# Substitutions in an antibody Fv against a DUF2283 protein

The target was a DUF2283 domain-containing protein from Ignisphaera.

Target sequence: MSGVKLMDEGNEEYVVDLKSLGNAKIIYNSVTDTLHIIIDEGEADKAMLLENNIVVRIRNGRVIEIGIPDITKIIQE

Starting Fv, with heavy (H:) and light (L:) chains each numbered sequentially: VH: EVQLVESGGGLVQPGGSLRLSCAASGFTFNGRPMHWVRQAPGKGLEWVASIVVGRGFTYYADSVKGRFTISADTSKNTAYLQMNSLRAEDTAVYYCARQYNTGLRYWGQGTLVTVSS VL: DIQMTQSPSSLSASVGDRVTITCRASQRDDYFDLLAWYQQKPGKAPKLLIYSASRLLSGVPSRFSGSRSGTDFTLTISSLQPEDFATYYCQQDEFGRYATFGQGTKVEIK

Backbone model:
């Protein structure tokens, strides 16, 4: 199994390529308090809000970014 | 069936307080944001406050910071807006809305708050 | 702090017309590009039409479409129907942390 599937409201499936996570870039944006895990650069054609307020950005059916808003608040829990 | 039902609106004098409630059903209450959005008579939509249900993080428009408090009771599937130090410009229909994905998918029908002498 | 400048403030159109409404974001932040469009009729709550700038919500007629070019967002109604006379709002959303609505566009019958 090389990926994890996500389902949106329209029942479209999206794939997270687990091998690509090993090469992801990690960026913290202090203005928005968001940790970005960038799997592939470029513009998304869709985003999904997962439960627990995690954001995924998708291009051509593949996840290209995972965002964790409020990361400093979550860490201080 | 998803339902959001606001209550608690009414007539109040400037400087007074009200608490609005938003009773939710038909979806998992934890894990996604709830919002309050208001609309003054004849005017556009104005976002007021939000809460990330579960974690409890809260956010406010500048116009209401320090006066309004959003909260949620997960045991009752209910969000609240405590409004203190009310002003005439707070007069509006107040909607609660549930964020699902990248938009406010579910809305209540609104409750009217009138602030006047 | 993103400001959403929506235009026009109102327009008059006939059934069958192509209608275009524009929103412009004042700046880019993490998720400025994930804009929503809403329809509101008098006395009713707003109704979500478009999310993520261009994704049509299930059950919304296909004559509605959304697009983005840079910080410019467009809602298009390809052939206006009688039930489309309403006020339309764009909204930028940072997933519950901040939200900003445009000023609204009233679409009236000619």
């Amino acid at each position: 199994m090389s990926g994890v599937k996500l389902m949106d409201e329209g029942n479209e499936e999206y794939v997270v390529d687990l091998k690509s996570l090993g090469n992801a870039k990690i960026i913290y944006n202090s203005v928005t308090d968001t940790l970005h895990i960038i799997i592939d650069e470029g513009e998304a054609d869709k985003a999904m809000l997962l439960e627990n307020n995690i954001v995924v950005r998708i291009r051509n059916g593949r996840v290209i970014e995972i965002g964790i808003p409020d990361i400093t608040k979550i860490i201080q829990e | 069936e998803v339902q959001l039902v606001e209550s608690g609106g009414g007539l109040v004098q400037p400087g007074g307080s009200l608490r609005l409630s938003c009773a939710a059903s038909g979806f998992t209450f934890n894990g996604r944001p709830m919002h309050w959005v208001r609309q003054a008579p004849g005017k556009g939509l104005e976002w007021v406050a939000s809460i990330v249900v579960g974690r409890g993080f809260t956010y406010y428009a500048d116009s209401v910071k320090g006066r309004f408090t959003i909260s949620a009771d997960t045991s009752k599937n209910t969000a609240y807006l405590q409004m203190n130090s009310l002003r005439a410009e707070d007069t509006a229909v107040y909607y609660c809305a549930r964020q699902y994905n990248t938009g406010l998918r579910y809305w209540g029908q609104g409750t009217l708050v009138t602030v006047s002498s | 702090d993103i400001q959403m400048t929506q235009s026009p403030s109102s327009l008059s159109a006939s059934v069958g017309d192509r209608v275009t409404i524009t929103c412009r974001a004042s700046q880019r932040d993490d998720y400025f590009d994930l804009l929503a469009w809403y329809q509101q009729k008098p006395g009713k709550a707003p109704k979500l039409l478009i999310y993520s700038a261009s994704r049509l919500l299930s059950g919304v007629p296909s004559r509605f479409s959304g697009s983005r070019s840079g910080t410019d967002f467009t809602l298009t109604i390809s052939s206006l129907q009688p039930e489309d006379f309403a006020t339309y709002y764009c909204q930028q959303d940072e997933f519950g942390r901040y939200a900003t609505f445009g000023q609204g566009t009233k679409v009236e019958i000619k």

All structures and outcomes here were computed, and none has been tested by experiment.

## H:Arg32Leu

H:Arg32, in CDR-H1, hydrogen-bonded to the backbone of target Leu49. The short version for H:Arg32Leu: likely no change in predicted binding. Leucine could not form that bond but rested against Leu49, so nonpolar contact may have offset the loss. The starting design remained the incumbent.

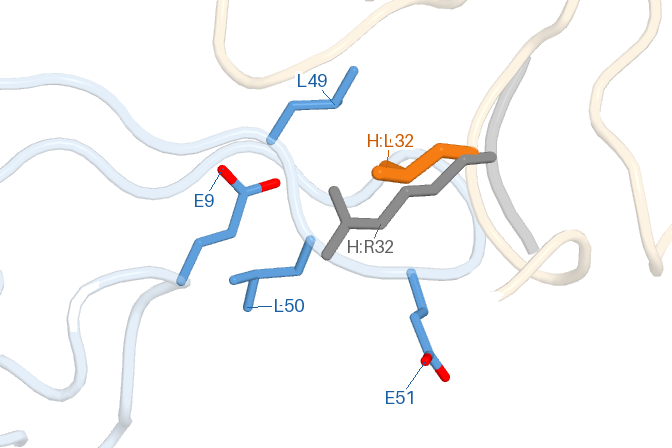
H:Arg32Leu beside target Glu9, Leu49, Leu50 and Glu51, with the old side chain gray, the new one orange and the target's residues blue. In every panel, a dashed line is a polar contact in that particular model; the discussion ignores those that don't recur across predictions.

## L:Asp30Tyr

L:Asp30, in CDR-L1, hydrogen-bonded to target Asn29, Thr32 and His36. Versus the incumbent, the L:Asp30Tyr variant was predicted to bind about equally well. Tyrosine touched only His36, and the salt bridge from L:Asp33 to target Arg57 disappeared, while L:Phe32 reached Val55. The contacts did not explain why these losses cost so little. The substitution was not kept.

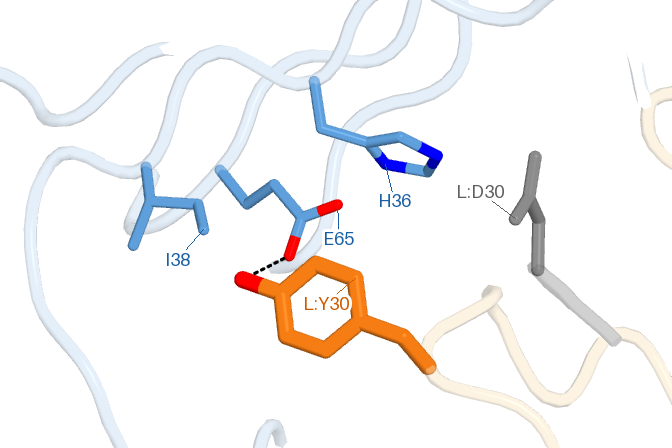
L:Asp30Tyr near target His36, Ile38 and Glu65, with the old binder laid onto the new pose.

## H:Arg32Tyr

This design again replaced the arginine that bonded to the backbone of target Leu49. With H:Arg32Tyr, the modelled hold on the target was essentially unchanged. Tyrosine preserved the bond and lay against Leu49, Leu50 and Glu51. The position seemed to tolerate quite different side chains that reached this strand, without rewarding extra contact. Arginine stayed.

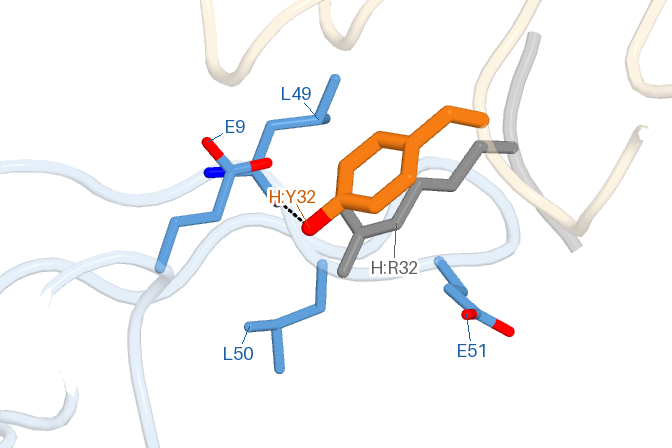
H:Arg32Tyr with target Glu9, Leu49, Leu50 and Glu51.

## H:Tyr59His

H:Tyr59, in CDR-H2, formed a hydrogen bond with target Asp70. Predicted binding after H:Tyr59His was far stronger. Histidine retained that bond, while a backbone bond between H:Gly31 and target Asn52 was lost. The smaller, more polar ring may have suited the aspartate better, although the contacts alone did not account for so large a gain. This design became the incumbent.

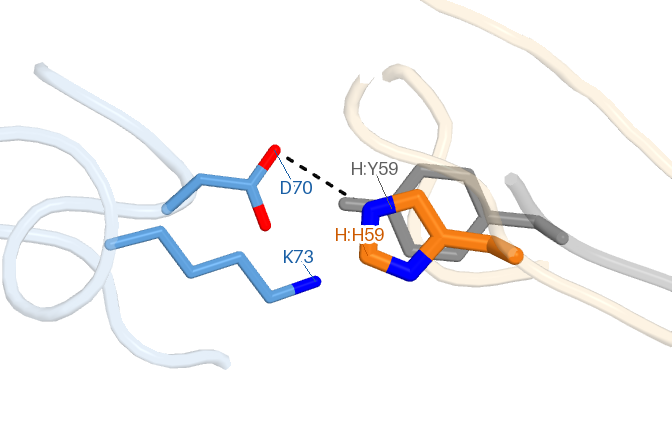
H:Tyr59His with target Asp70 and Lys73.

## L:Phe95Ala

L:Phe95, in CDR-L3, lay against target Leu49 and Val55. Computed against the incumbent, L:Phe95Ala was positive for binding. Alanine touched Pro69, its backbone hydrogen-bonded to Asn53, and the bond between H:Gly31 and Asn52 returned. Removing the ring probably let the loop settle into a better fit, outweighing the lost hydrophobic contacts. The alanine was carried forward alongside H:His59.

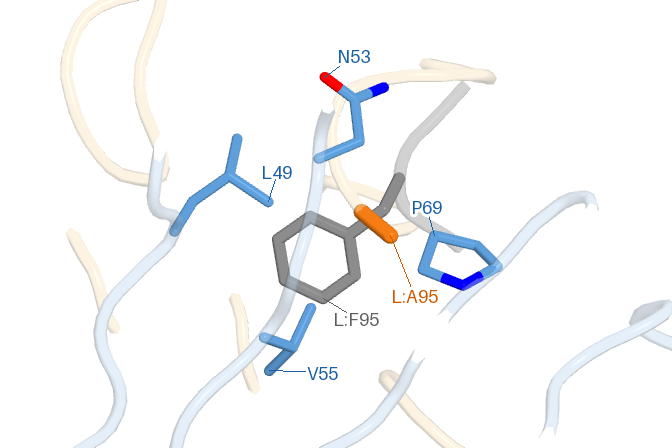
L:Phe95Ala with target Leu49, Asn53, Val55 and Pro69.

## H:Phe57Tyr

H:Phe57, in CDR-H2, sat against target Asp70, Lys73 and Ile74. The short version for H:Phe57Tyr: worse predicted binding. Tyrosine kept those contacts and added hydrogen bonds to Glu77 and the Ile74 backbone, but neighboring H:Arg55 lost touch with Ile74. The hydroxyl may have crowded the arginine, or its bonds may not have repaid the cost of shedding water. Phenylalanine stayed.

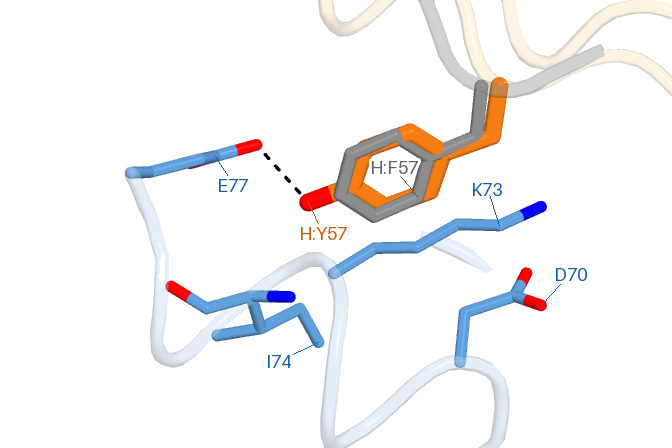
H:Phe57Tyr with target Asp70, Lys73, Ile74 and Glu77.

## H:Gly54Ser

H:Gly54, in CDR-H2, had no lasting contact with the target. Versus the incumbent, the H:Gly54Ser variant was predicted to be the weaker binder. Serine found no steady partner either, but nearby contacts shifted, and the backbone bonds from H:Gly31 to target Asn52 and from L:Ala95 to Asn53 were lost. Glycine permits backbone angles that other residues resist, so it may have supported the loop's shape. It was retained.

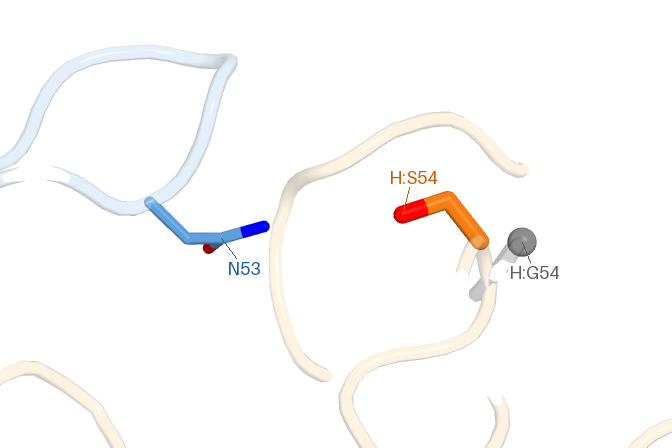
H:Gly54Ser near target Asn53.

## H:Tyr100Arg

H:Tyr100, in CDR-H3, leaned against target Glu9. With H:Tyr100Arg, the modelled hold on the target loosened sharply. Arginine formed a salt bridge with Glu9, yet L:Ala95 lost its contact with Pro69. A flexible side chain pairing with a loop glutamate may have been a poor substitute for a rigid ring's packing. The design was dropped.

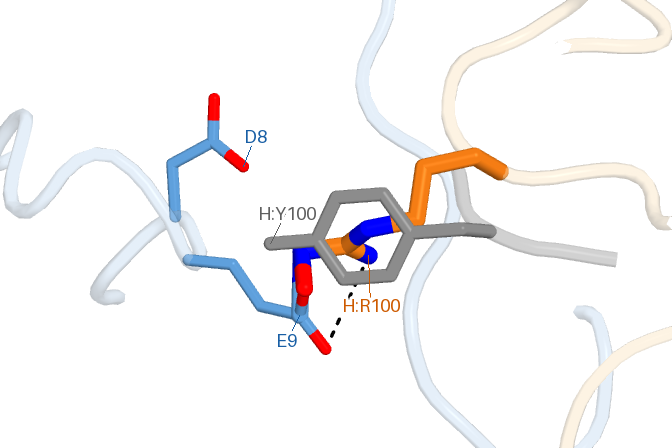
H:Tyr100Arg with target Asp8 and Glu9.

## H:Arg32Ile and L:Ala95Met

H:Arg32 bonded to the backbone of target Leu49 and touched Leu50, while L:Ala95 bonded to Asn53 and touched Pro69. Predicted binding after H:Arg32Ile with L:Ala95Met was far weaker. Isoleucine made no steady contact, and methionine reached Val55 and Pro69 but gave up the Asn53 bond. Lost contact in CDR-H1 and renewed bulk in CDR-L3 were both plausible causes, but their effects could not be separated. Neither substitution was kept.

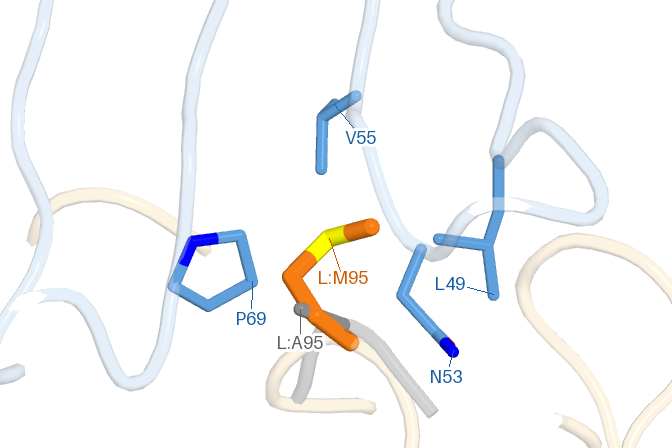
L:Ala95Met with target Leu49, Asn53, Val55 and Pro69.

## H:Arg105Gln

H:Arg105, in CDR-H3, had formed a salt bridge with target Glu9 at the start but made no persistent contact in the incumbent. Computed against that design, H:Arg105Gln was negative for binding. Glutamine only grazed Glu9. The contacts offered no clear explanation, though the positive charge may have attracted this acidic part of the target from a distance. Arginine stayed.

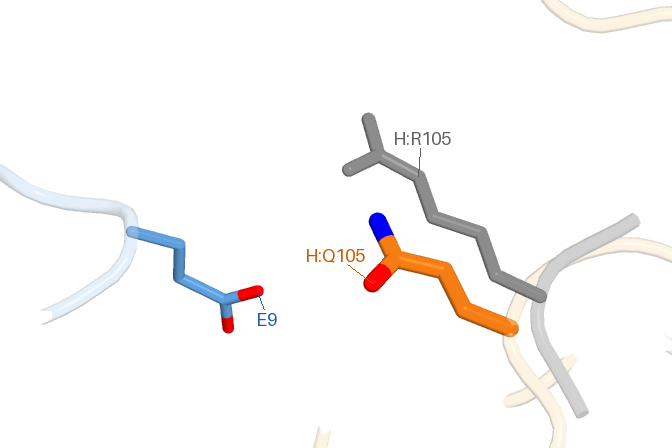
H:Arg105Gln near target Glu9.

## L:Tyr31Asn

L:Tyr31, in CDR-L1, rested on target Val55. The short version for L:Tyr31Asn: much worse predicted binding. Asparagine hydrogen-bonded to Arg57 but no longer covered Val55. A small polar group was probably a poor replacement for a broad ring on this hydrophobic spot. The incumbent stood.

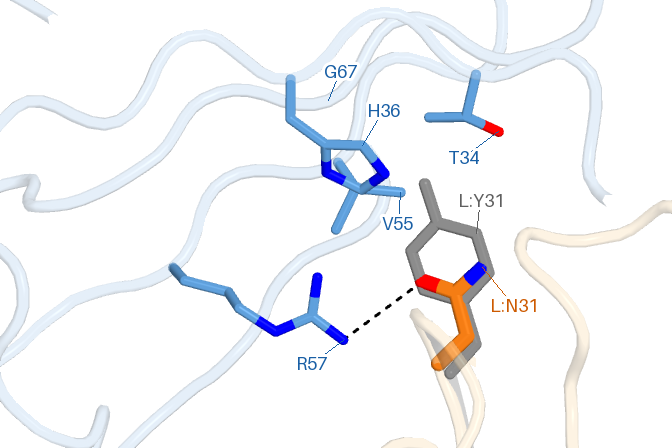
L:Tyr31Asn with target Thr34, His36, Val55 and Arg57.

## H:Arg55Gly

H:Arg55, in CDR-H2, lay along target Ile74 and Glu77 and formed a salt bridge with the latter. Versus the incumbent, the H:Arg55Gly variant was predicted to be by far the weaker binder. Glycine made no steady contact. The arginine had probably served two purposes, offering its aliphatic stem to the isoleucine and its charge to the glutamate. It was retained.

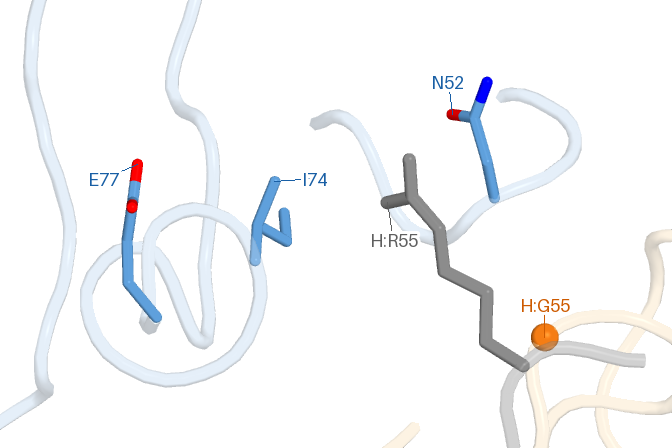
H:Arg55Gly with target Asn52, Ile74 and Glu77.

## L:Tyr31Met

This design returned to the tyrosine resting on target Val55. With L:Tyr31Met, the modelled hold on the target loosened greatly. Methionine touched Thr34, His36 and Val55, while H:Gly31 lost its backbone bond to Asn52. Together with the asparagine result, this suggested that the site needed a flat, rigid ring more than hydrophobicity alone. The substitution was discarded.

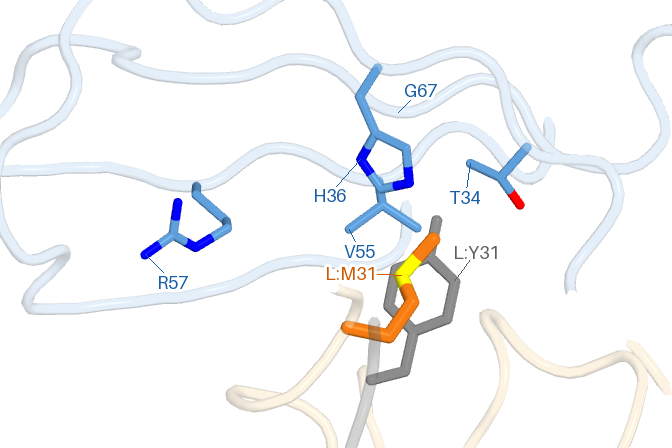
L:Tyr31Met with target Thr34, His36, Val55 and Arg57.

## H:Thr58Phe and H:Tyr100Ala

H:Thr58, in CDR-H2, only brushed target Lys73, and H:Tyr100 leaned against Glu9. Predicted binding after H:Thr58Phe with H:Tyr100Ala was much weaker. Both new residues made only marginal contact. H:His59 also lost its bond to Asp70, and H:Arg55 its packing against Ile74 and Glu77. The phenylalanine may have disturbed CDR-H2, or the missing tyrosine may have mattered, but neither substitution was tested alone. Both were dropped.

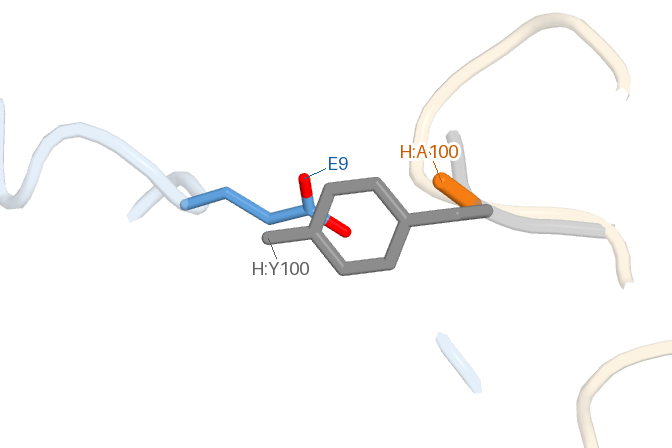
H:Tyr100Ala near target Glu9.

## H:Val52Leu and L:Tyr31Phe

H:Val52, in CDR-H2, scarcely reached target Asn52 and Asn53, while L:Tyr31 rested on Val55. Computed against the incumbent, H:Val52Leu with L:Tyr31Phe was positive for binding. Leucine sat against both asparagines, and phenylalanine contacted Thr32, Thr34 and Val55. The longer leucine may have filled a gap while the ring fitted more snugly without its hydroxyl, but neither could be credited separately. Both were kept.

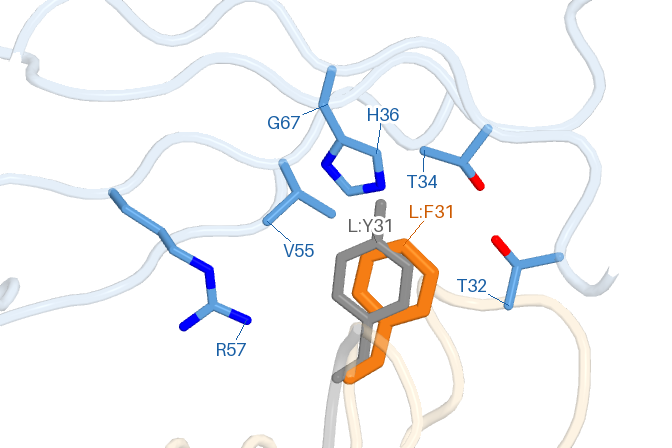
L:Tyr31Phe with target Thr32, Thr34, His36, Val55 and Arg57.

## The resulting Fv and what the target favored

The best design combined H:Val52Leu, H:Tyr59His, L:Tyr31Phe and L:Phe95Ala. It was predicted to bind far better than the starting Fv, with a confidently modelled interface.

Final sequence: VH: EVQLVESGGGLVQPGGSLRLSCAASGFTFNGRPMHWVRQAPGKGLEWVASILVGRGFTHYADSVKGRFTISADTSKNTAYLQMNSLRAEDTAVYYCARQYNTGLRYWGQGTLVTVSS VL: DIQMTQSPSSLSASVGDRVTITCRASQRDDFFDLLAWYQQKPGKAPKLLIYSASRLLSGVPSRFSGSRSGTDFTLTISSLQPEDFATYYCQQDEAGRYATFGQGTKVEIK

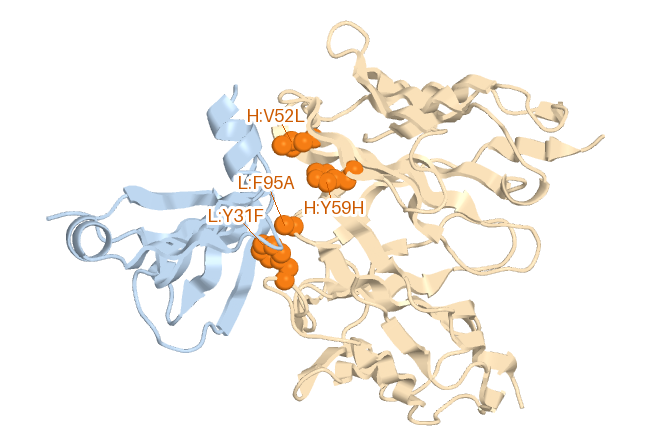
The whole final complex, with the target pale blue, the binder pale orange and side chains that differ from the start as orange spheres.

Around target Asp70 to Glu77, the predictions favored histidine at H:59, phenylalanine at H:57 and arginine at H:55, supported by glycine at H:54. Along the target's strands, they favored an aromatic ring at L:31 over Val55 and a small residue at L:95 beside Asn53 and Pro69. Leucine at H:52 suited Asn52 and Asn53, at least in combination with L:Phe31. Near target Glu9, they preferred tyrosine at H:100 and arginine at H:105. H:32 accepted arginine, leucine or tyrosine against Leu49, and L:30 accepted aspartate or tyrosine beside His36.

The predictions argued against replacing the rings at L:31 and H:100 with nonaromatic side chains, or removing arginines that faced acidic residues. They also cautioned against trading fit for extra polar bonds: the new hydrogen bonds of H:Tyr57 and L:Asn31 and the salt bridge of H:Arg100 all came with weaker predicted binding.